An antibody Fv and its variants against a cyanobacterial anti-sigma factor antagonist

The starting design is an antibody Fv that sits along a strand and the following loop of its target, an anti-sigma factor antagonist from Cyanobacteriota. All structures and outcomes here come from computational predictions, not from measurements.

Target: MEVKEKLQIFRLTGLLDAFSEPTFRKVVSDHIEAGPSHVVLDLSTIDFIDSSGLGALVQVTKLSQNKQGSVQIVTNPRVTQTVKLVRLEKFLHLHNSLAEAIAAADAE

Starting design: VH: QVQLQQSGPRLVRPSQTLSLTCAISGDSVSSTSAIWSWIRQSPSRGLEWLGRTFYRYRWRNDYAVSVKSRITVNPDTSRNQFTLQLNSVTPEDTALYYCARAPFYGVLDTQNPFEYWGQGTLVTVSS VL: QSALTQPASVSGSPGQSITISCTGTSSDIGRGNSVNWYQQHPDKAPKVLLYEVDKRPSGVSSRFSGSKSGNTASLTISGLQAEDQADYHCSSYAVEEPNVFGGGTKLTVL

Predicted complex (target, then binder):
């Protein structure tokens, strides 16, 4: 009965860390598994991300790619710095605005 | 059990500031699992979300586009309450005002439903 | 003007099914992942009926169901009863605001 959505947007606020990432990862992964597999993650209001949070971003990105989808990420200076520090900037698709991320997801 | 108790004046003159208070019992205004909102209702506009405050690493606020130039929502941790200030009111601000709580889980800022509501305060703006 | 469009009123007879629509845009219902429905009886605060399009909180009858297609969400009430007479409100996450409401629908049980 339900018509599948082509794109889903998730907004994240606060800390993406070892305490919060399991719930984040499960919710987004379950969505990707059910479809649609194109996702925008808006991290513009995230204040902190640690290695567990980065791992969750990698995992959901890989899951989406395996489903012929994509993950686009709206970033901020702190998230960008952390992503670059561990050299994930070529794997994670970072955008400076929600509009840019949506346009990228639509082009997929 | 979370309960929200509203207080504040019921009559405000045009151009003045409307101030309302929502006292919280059964939870803390600084809970990392809660979002505290003000919502108003009028016959012509229905329900209208106005703004919120919540704690995630630091205090945060979001305000509706229609009122963002005039609104402030502040927590008061010492009294376990949060407040609404709406500046420069006009008769179009006459409405039934509610405070409300929605849960906030983990990091996803998905607007969960408002599960707890105050009793409502009818505020009339007129000269 | 409310951000989401609902019919101003709907009516039905006991035992029938009725559907209340909530139409938005690609900036909210069409792109968001959260649609909530509230029931409001006269002189009372709204009460959650459905969240995340079709999920029911504990204590809400299975007679209430929800769906979404494109930019339109729907609340269906089956087996209509007299106590279902109330106002019904939809809400969604939107691009510019965390929450926008529909204008509300008055349900009359004939």
């Amino acid at each position: 009965m339900e018509v599948k959505e082509k794109l889903q947007i998730f907004r994240l606020t606060g800390l993406l860390d070892a305490f919060s990432e399991p719930t984040f990862r499960k919710v987004v992964s379950d969505h990707i598994e059910a479809g649609p597999s194109h996702v925008v993650l808006d991290l513009s209001t995230i204040d902190f991300i640690d290695s567990s949070g980065l791992g969750a971003l990698v995992q959901v990105t890989k899951l989406s790619q395996n489903k012929q989808g994509s993950v686009q990420i709206v970033t901020n200076p702190r998230v960008t710095q952390t992503v670059k520090l561990v050299r994930l900037e070529k794997f994670l698709h970072l955008h400076n605005s929600l509009a840019e991320a949506i346009a990228a997801a639509d082009a997929e | 059990q979370v309960q929200l108790q509203q207080s504040g004046p019921r009559l405000v003159r045009p151009s003045q500031t409307l101030s309302l208070t929502c006292a919280i019992s059964g939870d803390s205004v600084s809970s990392t699992s809660a979002i505290w909102s003000w919502i108003r209702q009028s016959p012509s506009r229905g329900l209208e979300w106005l703004g919120r405050t919540f704690y995630r690493y630091r205090w945060r606020n979001d305000y509706a586009v229609s009122v963002k130039s005039r609104i402030t929502v502040n927590p008061d941790t010492s009294r376990n309450q949060f407040t609404l200030q709406l500046n420069s009111v006009t008769p179009e601000d006459t409405a039934l005002y509610y405070c409300a709580r929605a849960p906030f889980y983990g990091v996803l800022d998905t607007q969960n439903p408002f599960e707890y509501w105050g009793q409502g305060t009818l505020v009339t703006v007129s000269s | 003007q409310s951000a989401l469009t609902q019919p101003a009123s709907v009516s039905g007879s006991p035992g029938q099914s009725i559907t209340i629509s909530c139409t938005g845009t690609s900036s909210d219902i069409g792109r968001g992942n959260s649609v909530n429905w509230y029931q409001q009886h006269p002189d009372k605060a709204p009460k959650v009926l459905l969240y995340e399009v079709d999920k029911r909180p504990s204590g809400v009858s299975s007679r209430f169901s929800g769906s979404k297609s494109g930019n339109t969400a729907s609340l269906t009430i089956s087996g209509l009863q007299a106590e279902d007479q109330a106002d019904y409100h939809c809400s969604s996450y939107a691009v510019e605001e965390p929450n926008v409401f529909g204008g509300g629908t008055k349900l009359t049980v004939l």

Heavy and light chain residues carry H: and L:, and unprefixed residues belong to the target. Numbering runs sequentially along each chain, without an antibody scheme.

CDR-H3 holds the middle of the site. H:Val107 and H:Asp109 make main-chain hydrogen bonds with Thr13 and Arg11, while H:Leu108 lies against Phe10, Leu12, Phe24 and Val27. In CDR-H2, H:Phe54 covers Thr13, H:Tyr57 rests on Leu15 and Asp47, and H:Arg58 and H:Arg60 form salt bridges with Asp47. The light chain reaches Ile9, Arg11 and Leu98.

The first candidate puts valine in place of H:Leu108 and is predicted to be beneficial. The shorter side chain gives up Val27 but keeps Phe10, Leu12 and Phe24. Nearby, H:Asp62 gains a salt bridge with Arg11 as L:Tyr93 stops packing against that arginine. A β-branched residue may suit the backbone here, between two hydrogen-bonded neighbors. This becomes the reference, the design on which further mutations are made and judged.

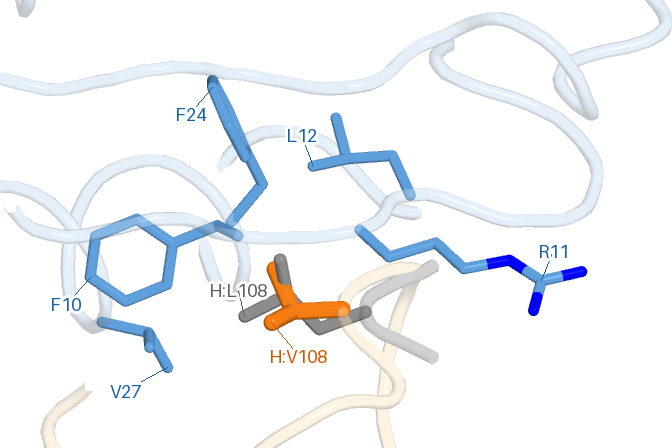
Valine in place of H:Leu108 near Phe10, Leu12, Phe24 and Val27, with the old side chain gray, the new one orange and target residues blue. The close-ups each come from a single predicted structure, whose polar contacts are dashed; the discussion ignores those that don't recur across predictions.

Next come tryptophan in place of H:Arg56 in CDR-H2 and methionine in place of L:Val95 in CDR-L3, a pair expected to hurt. The tryptophan stays on Thr13 and bonds to its backbone but loses Gly14, while the methionine trades Leu98 for Ile102. H:Tyr57 also leaves Asp47, and H:Val107 no longer packs against Thr13, so the larger residues may unsettle their neighbors.

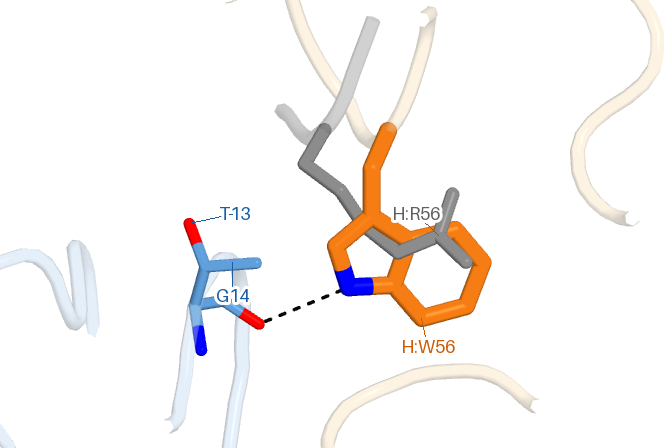
Tryptophan in place of H:Arg56, beside Thr13 and Gly14.

Arginine in place of H:Tyr57, with glycine in place of L:Arg31 in CDR-L1, is computed to be strongly unfavorable. In the reference, the tyrosine covers Leu15 and Asp47, and L:Arg31 lies along Leu7 and Ile9, pairs with the Ile9 backbone and forms a salt bridge with Asp106. The candidate cannot be placed reliably, perhaps because both flanks are disturbed at once.

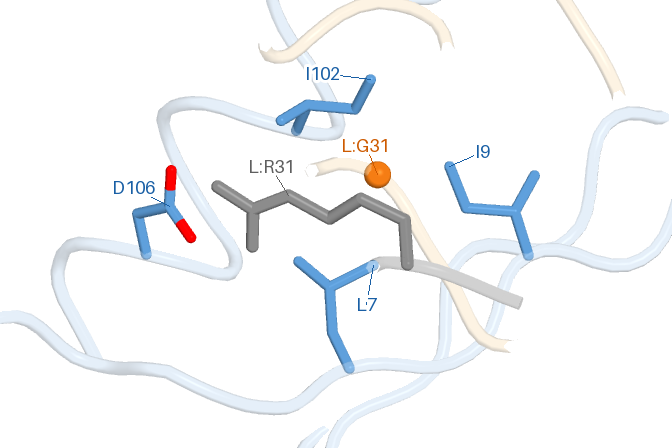
Glycine in place of L:Arg31, with Leu7, Ile9, Ile102 and Asp106.

Arginine in place of H:Tyr57, now with phenylalanine in place of L:Tyr93 in CDR-L3, is expected to reduce affinity. The arginine still meets Leu15 and Asp47, the phenylalanine keeps the tyrosine's contact with Ile9, and L:Arg31 adds a main-chain bond to Gln8. These contacts do not explain the decline.

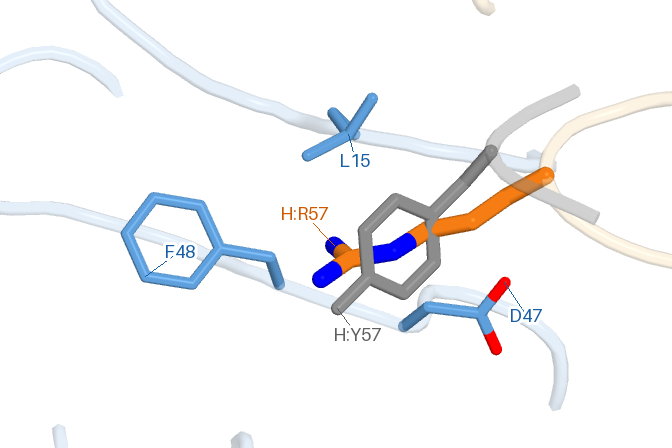
Arginine in place of H:Tyr57, near Leu15, Asp47 and Phe48.

Methionine in place of H:Arg56 and leucine in place of H:Gly106 in CDR-H3 are together predicted to be highly deleterious. The arginine lies against Thr13 and Gly14 in the reference, and the glycine just grazes Thr23. No dependable binding mode emerges for the candidate. The loop may need glycine's flexibility, but neither mutation is tested alone.

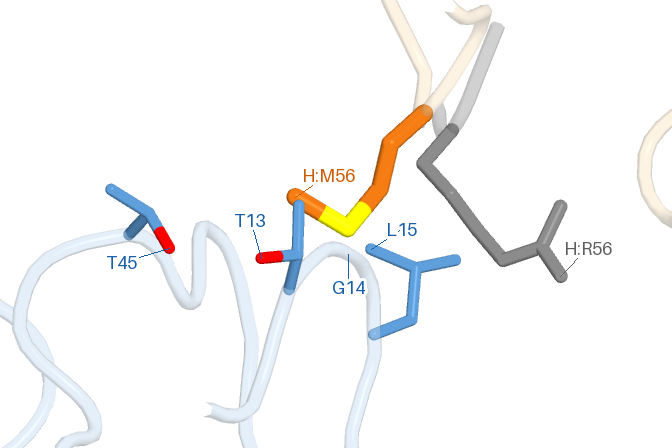
Methionine in place of H:Arg56, laid onto the earlier design's pose, near Thr13, Gly14, Leu15 and Thr45.

Serine in place of L:Asp54 in CDR-L2 is predicted to be neutral. Neither residue makes lasting contact with the target, which probably explains why the charge matters so little. The reference keeps its aspartate.

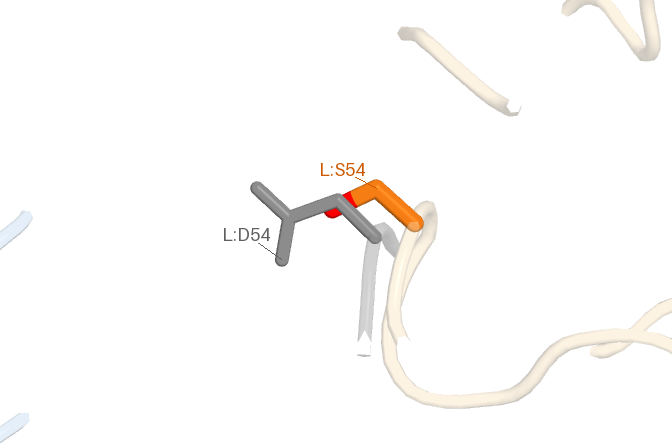
Serine in place of L:Asp54, with no target residue close enough to draw.

In CDR-H3, asparagine in place of H:Asp109 with arginine in place of H:Gln111 is expected to hurt badly. In the reference, the aspartate holds Arg11 by both a main-chain bond and a salt bridge, while the glutamine has no steady target partner. The candidate's placement is uncertain. Removing a negative charge and adding a positive one plausibly makes the loop a poor match for Arg11.

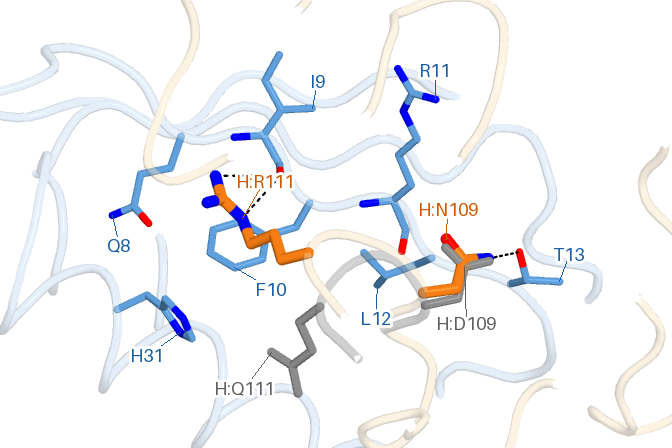
Asparagine in place of H:Asp109 and arginine in place of H:Gln111, with Gln8 through Thr13 and His31.

In CDR-L1, tyrosine in place of L:Arg31 with leucine in place of L:Asn33 is expected to enhance affinity. The tyrosine rests on Ile102 in a helix, giving up the arginine's contacts with Leu7, Ile9 and Asp106. The leucine exchanges hydrogen bonds to Gln8 and His31 for packing against Ile9. Arg11 gains contacts with L:Tyr93 and the L:Ala94 backbone, and parts from both H:Asp62 and the like-charged H:Arg52. Covering the two isoleucines may outweigh the polar losses. Both mutations join H:Val108 in the reference.

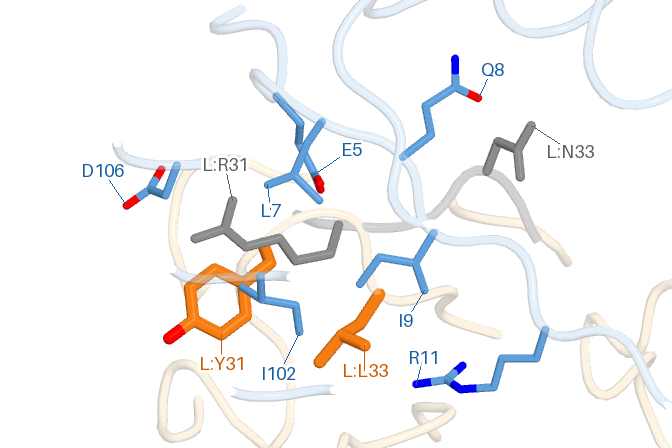
Tyrosine in place of L:Arg31 and leucine in place of L:Asn33, near Leu7, Gln8, Ile9, Ile102 and Asp106.

Arginine in place of H:Tyr57, paired with tryptophan in place of H:Phe104 in CDR-H3, is computed to be unfavorable. The arginine keeps Leu15 but loses Asp47. The tryptophan settles on Thr13, which the phenylalanine only brushes, and H:Phe54 loses its own contact there. Every candidate with H:Arg57 fares worse, suggesting a preference for the aromatic ring, although a second mutation is always present.

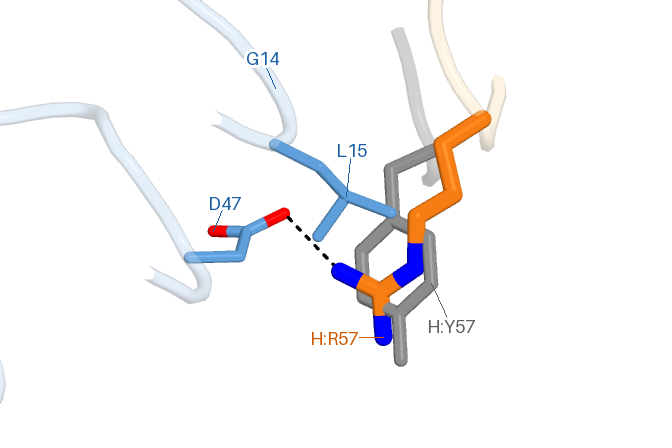
Arginine in place of H:Tyr57, beside Gly14, Leu15 and Asp47.

Glutamine in place of H:Arg56 with tryptophan in place of H:Val107 is predicted to be deleterious. The glutamine preserves the contact with Thr13. The tryptophan keeps the main-chain bond to Thr13 but leaves Leu12 for Gly14, Phe19 and Ser20. Although H:Arg58 and H:Arg60 also gain contacts, a compact fit against Leu12 may be worth more.

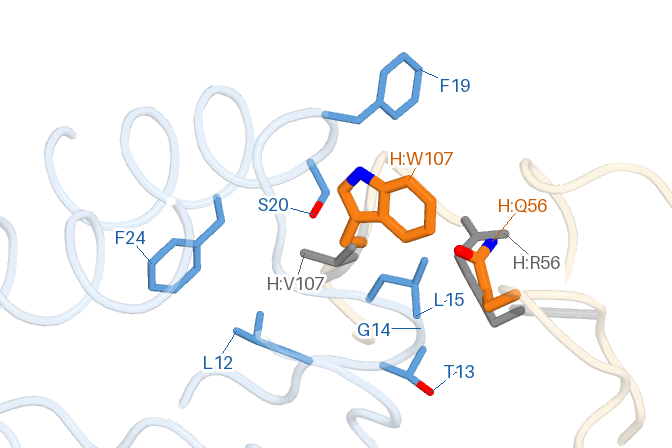
Tryptophan in place of H:Val107 and glutamine in place of H:Arg56, near Leu12, Thr13, Gly14, Phe19 and Ser20.

With glutamine in place of H:Arg60 and glutamate in place of L:Leu33, the next candidate is expected to reduce affinity sharply. In the reference, the arginine touches Thr13, bonds to the Thr45 backbone and pairs with Asp47, while the leucine covers Ile9. The candidate has no trustworthy pose, but losing a salt bridge and putting a charge beside an isoleucine could both be costly.

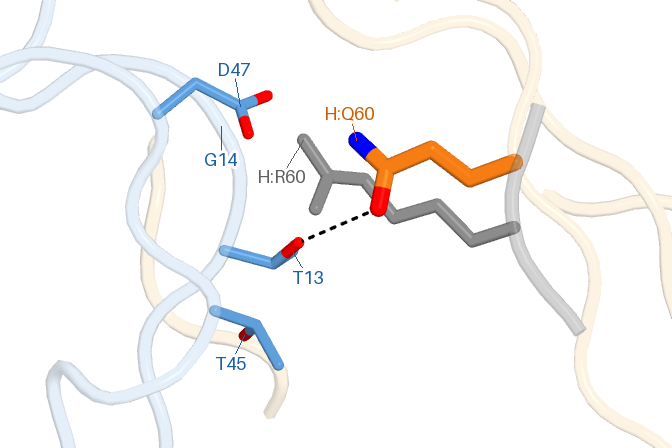
Glutamine in place of H:Arg60, with Thr13, Gly14, Thr45 and Asp47.

In CDR-L3, glutamine in place of L:Tyr93 and tyrosine in place of L:Ala94 are together expected to hurt. The old residues engage Arg11 through packing and a backbone hydrogen bond, respectively, whereas the new ones hardly reach it. H:Val108 also loses Leu12, so the loosening seems to spread to the center.

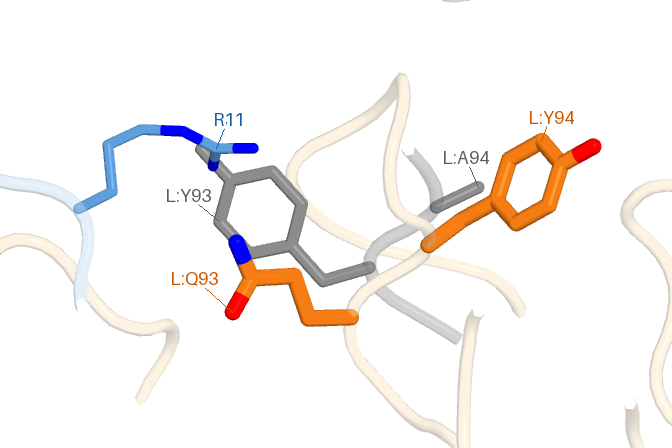
Glutamine in place of L:Tyr93 and tyrosine in place of L:Ala94, beside Arg11.

Glutamine in place of H:Phe54 with glutamate in place of L:Tyr93 is computed to be very unfavorable. The rings that cover Thr13 and Arg11 are both gone, and no convincing complex results. Glutamate might in principle pair with Arg11, but any such attraction apparently fails to replace the aromatic packing.

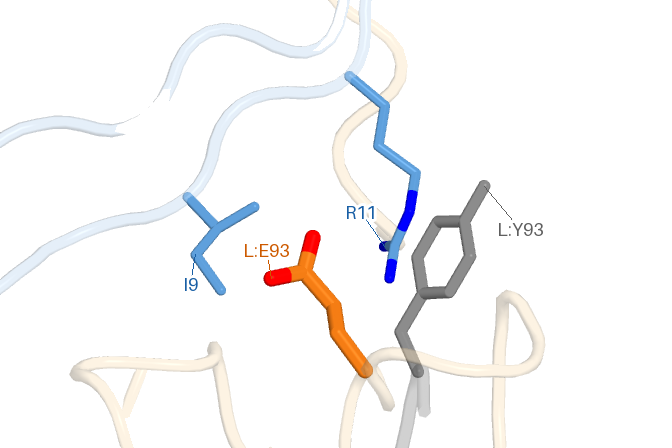
Glutamate in place of L:Tyr93, near Ile9 and Arg11.

Tyrosine in place of L:Gly32 with asparagine in place of L:Leu33 is predicted to be strongly beneficial. Where the glycine only skims the target, the tyrosine packs against Ile9, taking over the leucine's contact. The restored asparagine again bonds to Gln8 and His31. L:Tyr31 gains a main-chain bond with Ile9, and Arg11 returns to H:Asp62 and the vicinity of H:Arg52, while L:Ala94 lets go of Arg11 and H:Arg56 of Thr13. The loop probably benefits from having nonpolar cover and hydrogen bonds together. Both mutations are kept.

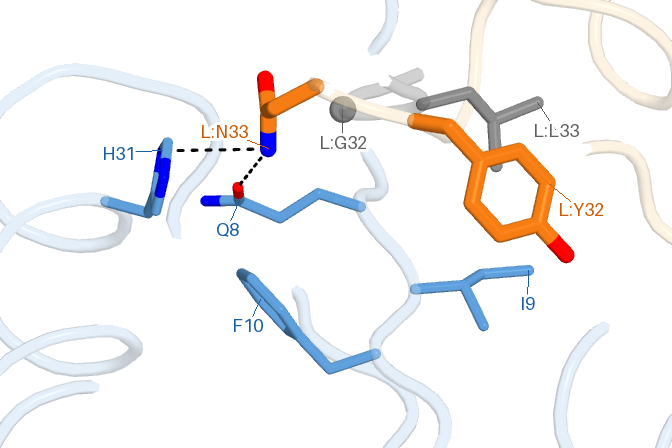
Tyrosine in place of L:Gly32 and asparagine in place of L:Leu33, with the old binder laid onto the new pose, near Gln8, Ile9, Phe10 and His31.

This last candidate is the best overall, computed to be far more favorable than the start, and its interface is confidently modelled. It differs from the start by H:Val108, L:Tyr31 and L:Tyr32.

Final design: VH: QVQLQQSGPRLVRPSQTLSLTCAISGDSVSSTSAIWSWIRQSPSRGLEWLGRTFYRYRWRNDYAVSVKSRITVNPDTSRNQFTLQLNSVTPEDTALYYCARAPFYGVVDTQNPFEYWGQGTLVTVSS VL: QSALTQPASVSGSPGQSITISCTGTSSDIGYYNSVNWYQQHPDKAPKVLLYEVDKRPSGVSSRFSGSKSGNTASLTISGLQAEDQADYHCSSYAVEEPNVFGGGTKLTVL

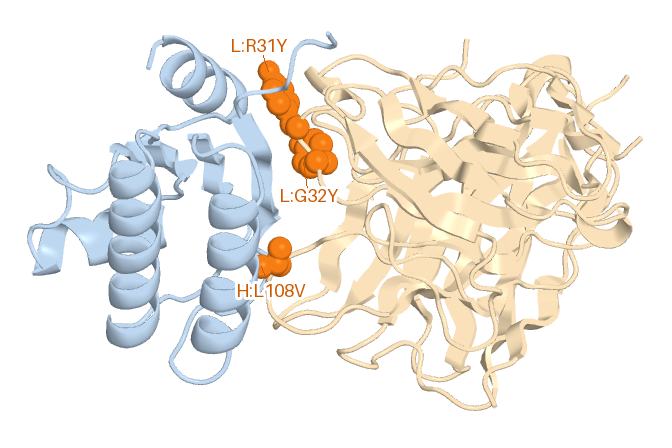
The whole final complex, with the target pale blue, the binder pale orange and side chains that differ from the start as orange spheres.

The predictions favor a binder that follows the target's backbone from Ile9 to Thr13, with main-chain bonds from L:Tyr31, H:Asp109 and H:Val107. At the center they favor compact nonpolar side chains, H:Val107 and H:Val108, over the patch formed by Phe10, Leu12 and Phe24. Around it, the best design matches charges, with H:Arg58 and H:Arg60 at Asp47 and aspartates near Arg11. It also lays rings on the surface: H:Phe54 on Thr13, H:Tyr57 on Leu15, L:Tyr93 on Arg11, and the CDR-L1 tyrosines on Ile9 and Ile102, leaving L:Asn33 to bond with Gln8 and His31.

The predictions disfavor bulky replacements for H:Gly106 or H:Val107, polar or charged replacements for H:Phe54, H:Tyr57 or L:Tyr93, and loss of charge at H:Arg60 or H:Asp109. No replacement of H:Arg56 comes with an improvement either. These cautions all rest on paired mutations, so they are less certain for any single position than the preference for H:Val108.